# Substitutions in a minibinder against a Pirellulales HPt domain-containing protein

The surface that the binder covered on its target, an HPt domain-containing protein from Pirellulales, was largely helical, with leucines and isoleucines lying among charged side chains. The minibinder, 64 residues long, rested its first and third helices against it.

Target sequence: MRTITSPHDGHDSSSAPMDVPDALSRLGDDRELLSAIIEIFLEDYPALLDKIRRAVMGNDPPTLQRAAHNLKGLAVTLSAGDVAAAASRLEHMGSANCLSDAAAAVAELESHLNDLNSAAQRYVKNPR

Starting binder: RRRRRTRRSRRRYRILARYIFRRLGRSPRVARAVRAVEEEDDAEGSFAFLAILIQDLVDYVANQ

Predicted starting complex, target first:
């Protein structure tokens, strides 16, 4: 029986990778500042993601916790809720020393980061 | 194997940290955070210090 009862179907705005109006508001509507933060994100998140992957593969909860915490801070700054939530899950797995679901959580994080990467690149090409 | 620490990347962090510093003023706490960003060779460490400055700015704006 195919039943469509997913609560995820009704919200396009909740699926947006980055809430630009919210991020601007929190930064005092400073478009240059937001663009600069986004450029740093685009340059540096791959290294942070790689550190997260290595911490999971090497069963290193303290490193996982710290790297995920830093990525969460990046995502919160950009009002990127899905990335922030995925990073927070990994941070908590590290702090709880419970990594059994960490590989799946990394895959979810990577998916959200790909979406955020695309949105971030579009923004820096055409900031308002 | 480690890739980063380009001159461009370090300059980008310094410029942004100093921009935020001018907006927040010259408190000793903020000045220490700027120096930490400037002195850190590791990109992940540099962002961690910068994130502190950004959060301070967000808090400052929220309390206007």
């Amino acid at each position: 029986m195919r039943t469509i009862t997913s609560p995820h179907d009704g919200h396009d705005s909740s699926s947006a990778p980055m809430d630009v109006p919210d991020a601007l508001s929190r930064l005092g509507d400073d478009r240059e500042l937001l663009s600069a933060i986004i450029e740093i994100f685009l340059e540096d998140y791959p290294a942070l993601l790689d550190k997260i992957r290595r911490a999971v593969m090497g069963n290193d909860p303290p490193t996982l916790q710290r790297a995920a915490h830093n990525l969460k801070g990046l995502a919160v700054t950009l009002s990127a809720g899905d990335v922030a939530a995925a990073a927070s899950r990994l941070e908590h797995m590290g702090s709880a020393n419970c990594l059994s679901d960490a590989a799946a959580a990394v895959a979810e994080l990577e998916s959200h980061l790909n979406d955020l990467n695309s949105a971030a690149q579009r923004y820096v090409k055409n900031p308002r | 194997r480690r890739r980063r620490r380009t001159r461009r990347s370090r300059r980008r962090y310094r410029i942004l940290a100093r921009y935020i510093f001018r907006r927040l003023g010259r408190s000793p706490r903020v000045a220490r955070a700027v120096r930490a960003v400037e002195e850190e060779d590791d990109a992940e460490g540099s962002f961690a210090f910068l994130a502190i400055l950004i959060q301070d700015l967000v808090d400052y704006v929220a309390n206007q």

Every structure and outcome here was a computed prediction, not a laboratory measurement. Each variant was built from and compared with the current lead, initially the starting binder.

## R23Y

Binder R23, in helix 1, formed a salt bridge with target D30. Its replacement by tyrosine sharply worsened predicted binding. No reliable pose emerged, plausibly because a neutral ring could not replace the charge pairing.

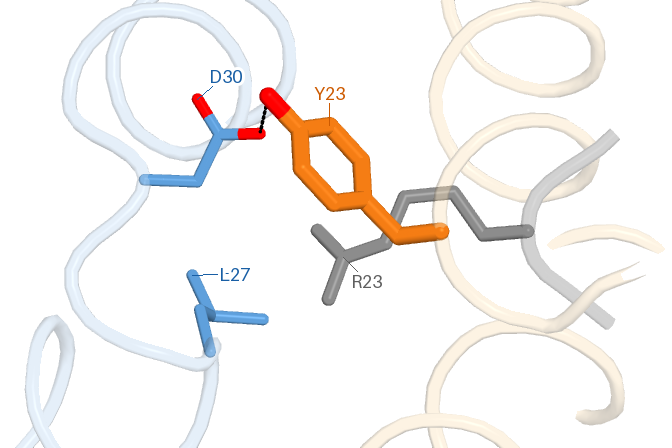
R23Y is shown with target L27 and D30, with the old side chain gray, the new one orange and target residues blue. Throughout, dashed lines are the polar contacts of just the one model drawn; the text follows the consensus of the predictions, so the two can differ.

## Y19L+E44R

Binder Y19, in helix 1, hydrogen-bonded to target D30 and lay against D30 and L33, while binder E44, in helix 3, touched target L48. The outcome of Y19L+E44R was a large loss of predicted binding. The binder could not be placed with confidence, and either the lost hydroxyl or the reversed charge might have been responsible.

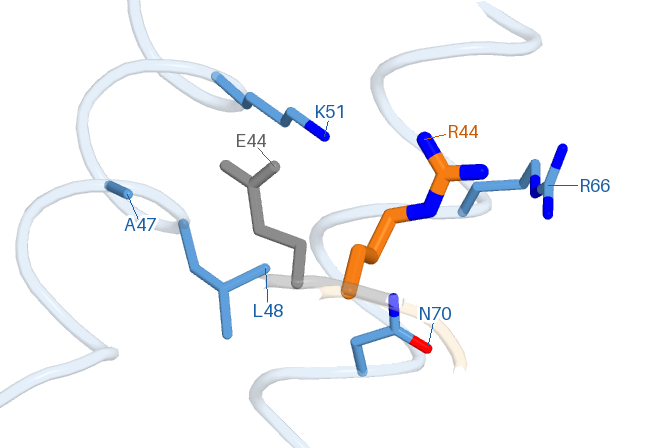
The E44R substitution is shown with target A47, L48, K51, R66 and N70.

## E44D

E44D shortened the binder side chain beside target L48 while keeping its charge. The mutant was expected to bind far less avidly than the current lead. Its pose was uncertain, but the result suggested that negative charge alone was insufficient and that glutamate's reach mattered.

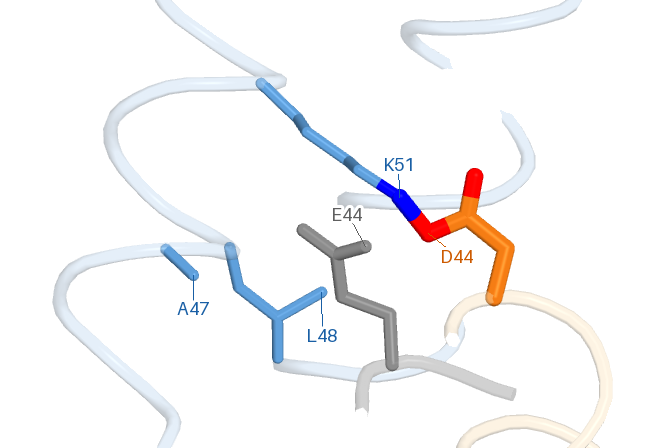
E44D is shown with target A47, L48 and K51.

## E44R

The same binder glutamate, resting on target L48, became arginine with no accompanying change. With E44R, the binder was predicted to bind much less avidly. Again no dependable pose resulted. A longer, positive side chain thus seemed harmful by itself, which left the effect of Y19L unknown.

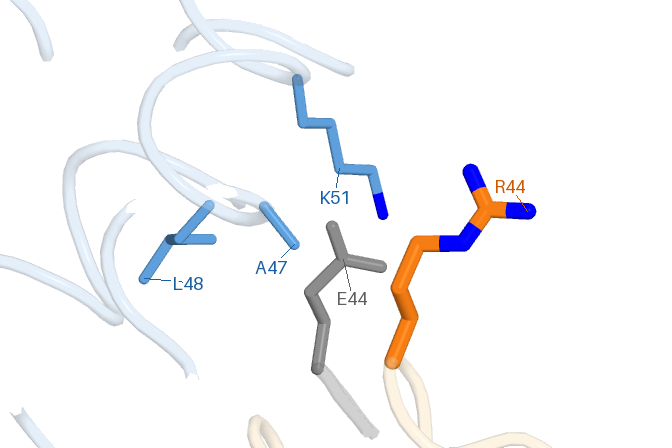
E44R is shown with target A47, L48 and K51.

## R1E

Binder R1, in the loop at the start of the chain, had no consistent target contact. After R1E, predicted affinity stayed about level. The glutamate found no partner either, which probably explained why this charge reversal mattered so little. It was not kept.

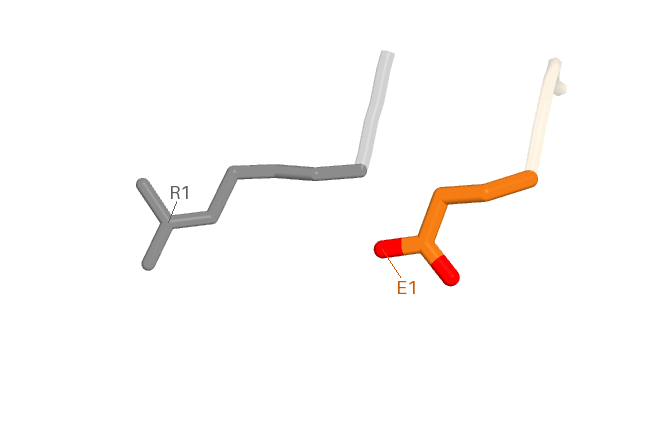
R1E is shown with the old binder laid onto the new pose and no target residue close enough to draw.

## L57W+V58Y

In helix 3, binder L57 grazed target L33, and binder V58 leaned on target R26. Making both aromatic worsened predicted binding. The pose was unresolved; the large rings may have crowded the interface, but neither could be blamed individually.

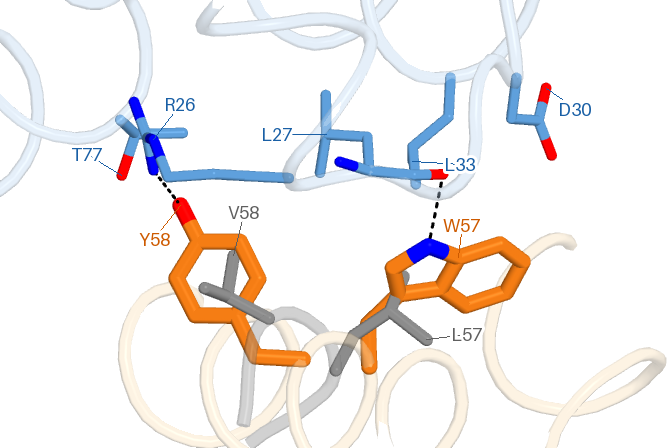
L57W+V58Y is shown with target R26, L27, D30, L33 and T77.

## Y13H

Binder Y13, in helix 1, sat against target I40 and D44 and hydrogen-bonded to the latter. The outcome of Y13H was a large gain in predicted binding, and this variant became the current lead.

Histidine kept the hydrogen bond and the contact with target I40, but no longer pressed against D44. Elsewhere, binder R5 met target E43 and binder L57 settled on target L33, while binder L16 lost touch with target A36 and I37. The smaller ring may have let the helix seat more comfortably without giving up its polar link.

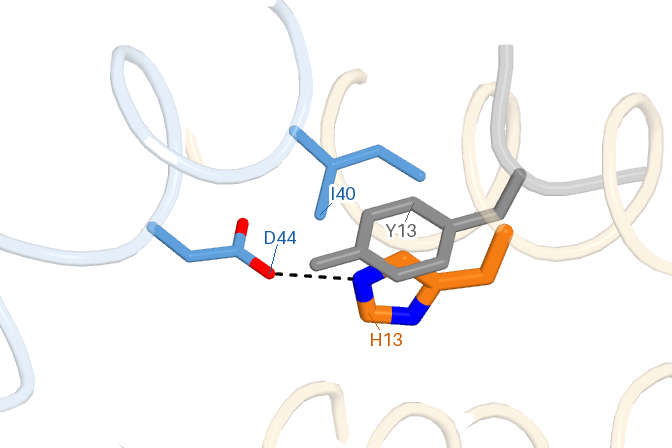
Y13H is shown with target I40 and D44.

## E38D

Binder E38 lay in helix 2, without a regular partner on the target. The E38D mutant was expected to bind much as the current lead did. Aspartate also stayed out of the interface, where shortening presumably cost little, and it was not adopted.

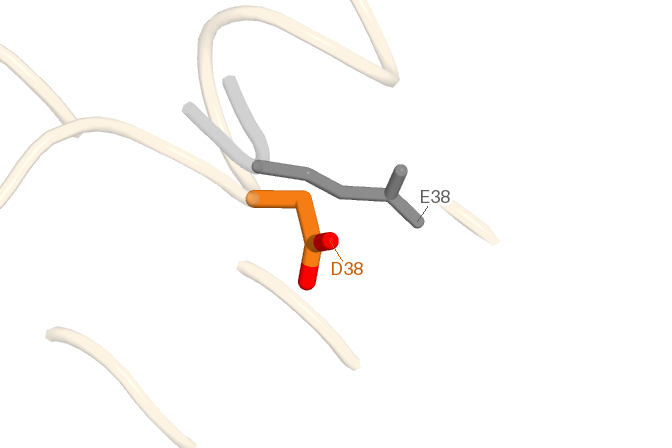
E38D is shown with no target residue near enough to draw.

## S9Q+R12L

In helix 1, binder S9 hydrogen-bonded to target D44, and binder R12 lay across target E39, I40 and E43, forming a salt bridge with E39. With S9Q+R12L, the binder was predicted to bind far less avidly. No trustworthy pose remained. Leucine could not complement the acidic patch, and glutamine may have been too long for serine's place, but their effects were not separated.

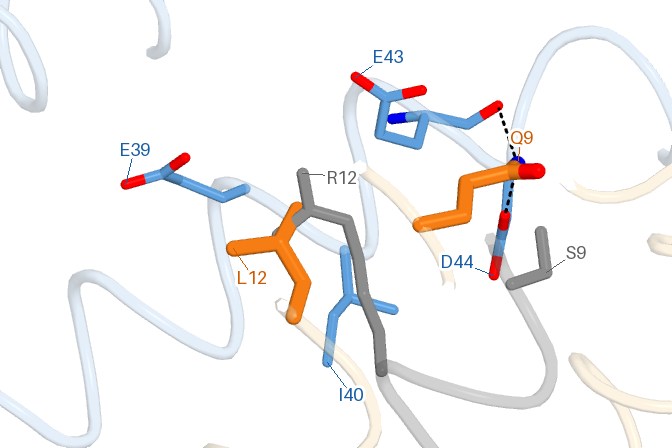
S9Q+R12L is shown with target E39, I40, E43 and D44.

## R12H+V61M

Binder R12 paired with target E39, while binder V61, near the end of helix 3, touched G28 in a target loop. After R12H+V61M, predicted affinity fell steeply. The histidine only brushed target E39, I40 and E43, the methionine rested on target L27, and binder R5 lost target E43. Both variants lacking R12 had fared badly, hinting that its long, positive side chain mattered, although neither isolated it.

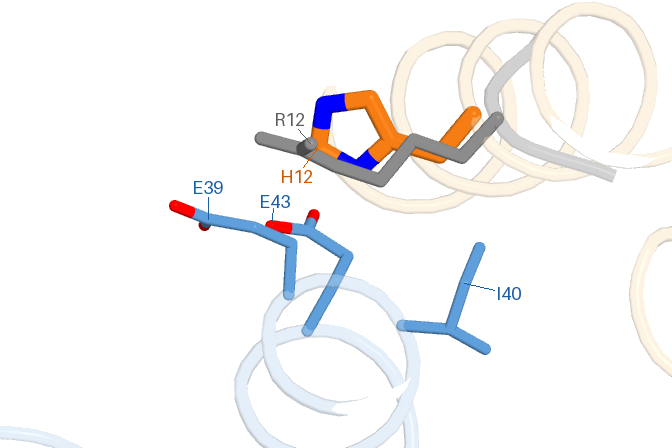
The R12H substitution is shown with target E39, I40 and E43.

## L57F+V58D

Binder L57 now rested on target L33, and binder V58 lightly touched target R26 and L27. Introducing phenylalanine and aspartate greatly worsened predicted binding. The binder took a different pose in which neither new residue held a contact. A charge beside target L27, or an ill-fitting ring, could have disrupted the nonpolar packing.

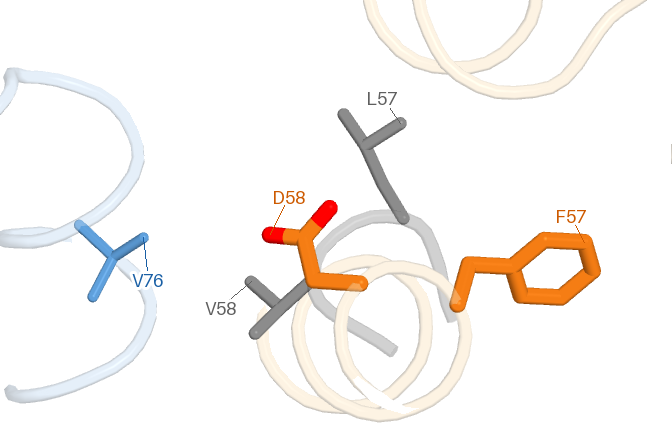
L57F+V58D is shown with target V76, with the old binder laid onto the new pose.

## R5A+V58I

Binder R5, in helix 1, lay against target E43, while binder V58 only skimmed target R26 and L27. The outcome of R5A+V58I was a gain in predicted binding, and both substitutions joined Y13H in the current lead. Alanine scarcely reached target E43, whereas isoleucine packed against target L27. Its extra carbon may have filled a gap, though this variant alone could not apportion the credit.

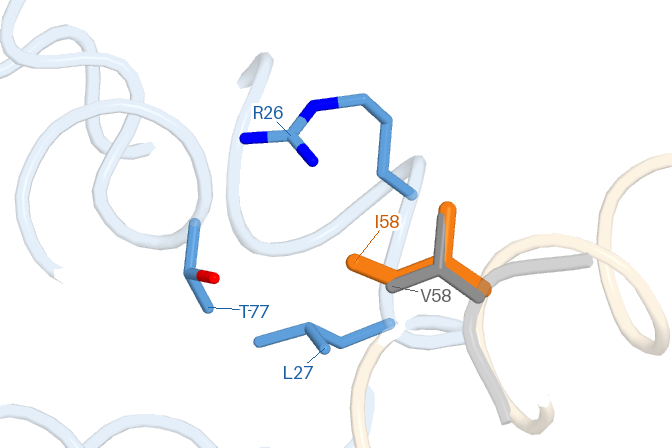
The V58I substitution is shown with target R26, L27 and T77.

## S9R+R23V

Binder S9 hydrogen-bonded to target D44, and binder R23 formed its salt bridge with target D30. The S9R+R23V mutant was expected to bind far less avidly than the current lead.

The pose shifted, leaving the new arginine without a stable partner and the valine just grazing target R26 and L27. Binder Q55 met target H69, but binder R8 and L16 lost their packing against target E43 and L33, respectively, and binder Y19 lost its hydrogen bond to target D30. As with R23Y, the missing salt bridge was a likely contributor, although S9R may also have hurt.

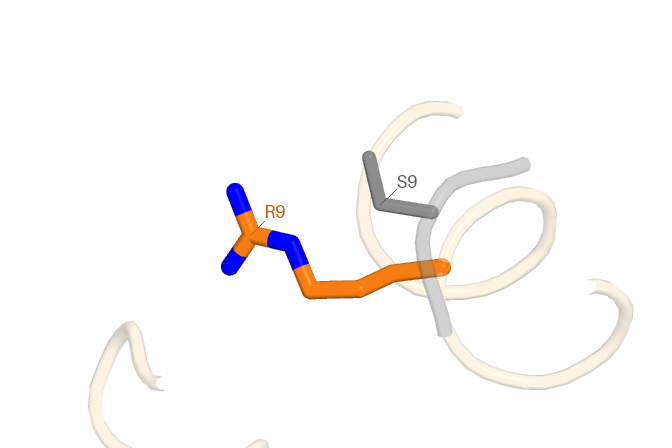
The S9R substitution is shown with the old binder laid onto the new pose and no target residue close enough to draw.

## A5R

Binder A5, in marginal contact with target E43, was changed back to arginine. With A5R, the binder was predicted to bind about as before. Arginine packed against target E43, formed a salt bridge with it and hydrogen-bonded to its backbone, so the contacts did not explain the flat result. The reversal did point to V58I as the source of the earlier gain. The current lead kept alanine.

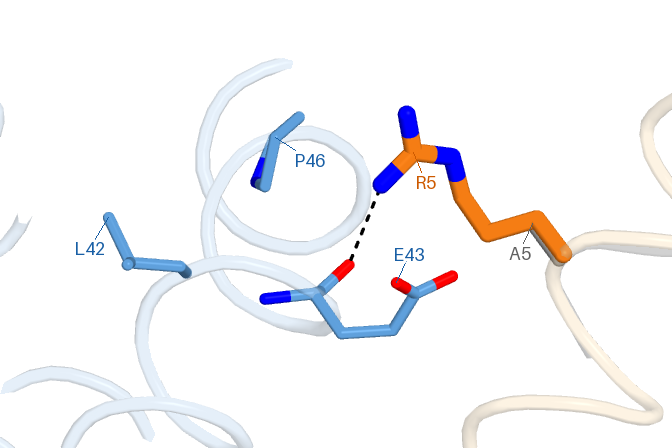
A5R is shown with target L42, E43 and P46.

## E44K

In the current lead, binder E44 lay against target K51 and formed a salt bridge with it. After E44K, predicted affinity dropped sharply. The new lysine sat close to target K51, probably turning attraction into repulsion. Together with E44R and E44D, this suggested that the position needed both glutamate's charge and its length.

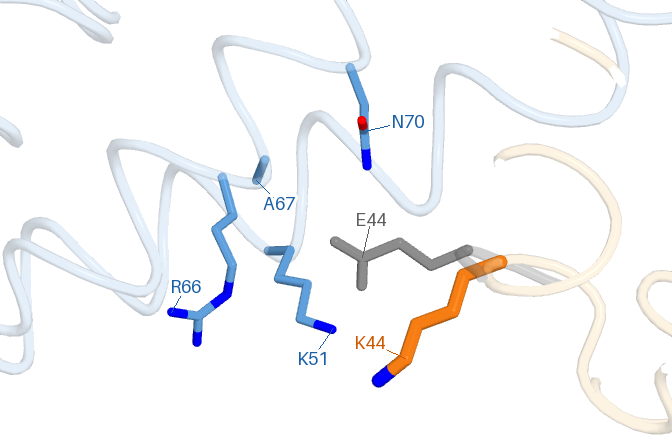
E44K is shown with target K51, R66, A67 and N70.

## I58L

Binder I58 rested on target L27. Exchanging it for leucine left predicted binding essentially unchanged. Leucine touched target R26 as well as L27, and binder R12 gained contact with target E43, while binder I54 lost target I37. The two isomers apparently filled the site comparably, and isoleucine stayed.

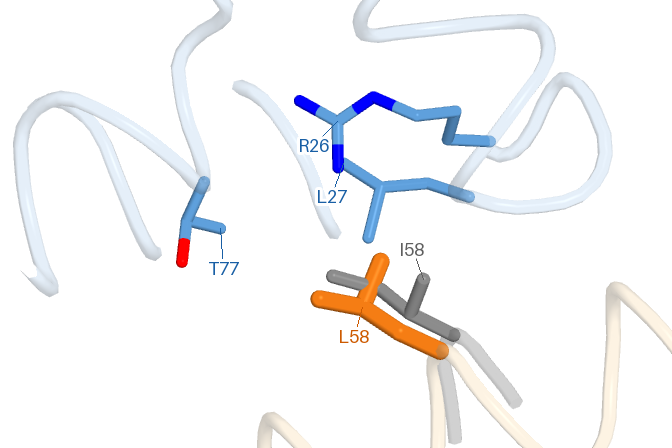
I58L is shown with target R26, L27 and T77.

## F47L+A51L

In helix 3, binder F47 lay against target I40 and L74, while binder A51, a turn away, made no lasting contact. The outcome of F47L+A51L was a gain in predicted binding, and both substitutions entered the current lead.

Binder L47 touched target D44, N70 and L74, and binder L51 covered target N70, G73 and L74. Binder E44 gained hydrogen bonds to the backbone of target A67 and, through its own backbone, to target N70, while binder R12 met target E43. Trimming one side chain and enlarging its neighbor may have fitted the helix more closely over the space left by the target's glycine. Neither substitution was tested alone.

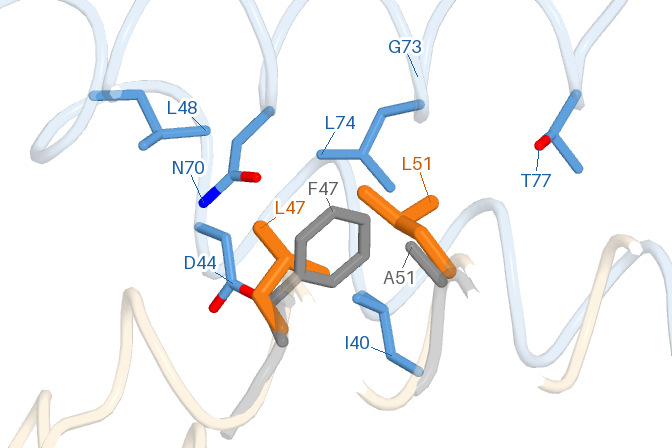
F47L+A51L is shown with target I40, D44, L48, N70, G73, L74 and T77.

## R5A+Y13H+F47L+A51L+V58I

The best design overall carried these substitutions. It was predicted to bind far better than the starting binder, and its interface was modelled with confidence.

Final binder: RRRRATRRSRRRHRILARYIFRRLGRSPRVARAVRAVEEEDDAEGSLAFLLILIQDLIDYVANQ

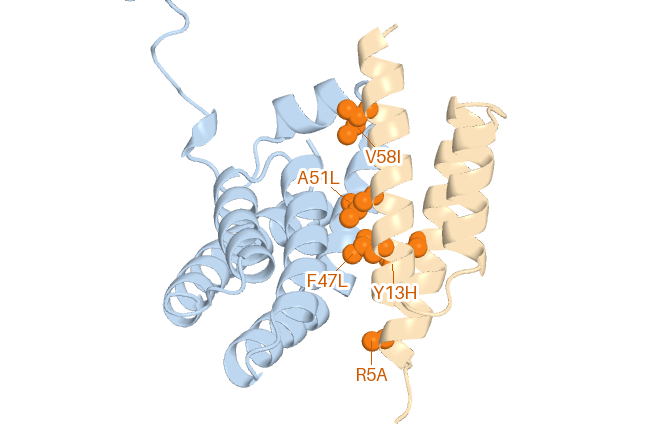
The whole final complex is shown with the target pale blue, the binder pale orange and side chains that differ from the start as orange spheres.

## What the predictions favored against this target

Along helix 1, the predictions favored positive charges and hydrogen-bonding side chains facing the target's acids. Binder R8 and R12 lay against target E43, binder S9 and H13 bonded to target D44, and binder Y19 and R23 engaged target D30. Compact histidine was much preferred to tyrosine at position 13. Between these polar groups, binder L16 covered target L33 and I40.

Along helix 3, they favored glutamate at position 44, opposite target K51, followed by aliphatic side chains: leucines together at 47 and 51 over target L74, and isoleucine or leucine at 58 against target L27. Binder I54, L57 and V61 completed that nonpolar strip.

The clearest things to avoid were shortening binder E44, reversing its charge and giving up the salt bridge of binder R23. Replacing binder S9 or R12, or putting aromatic or acidic residues at 57 and 58, also fared poorly, though only in paired substitutions. Changes at binder positions 1, 5 and 38 made little predicted difference, even when arginine at position 5 added contacts.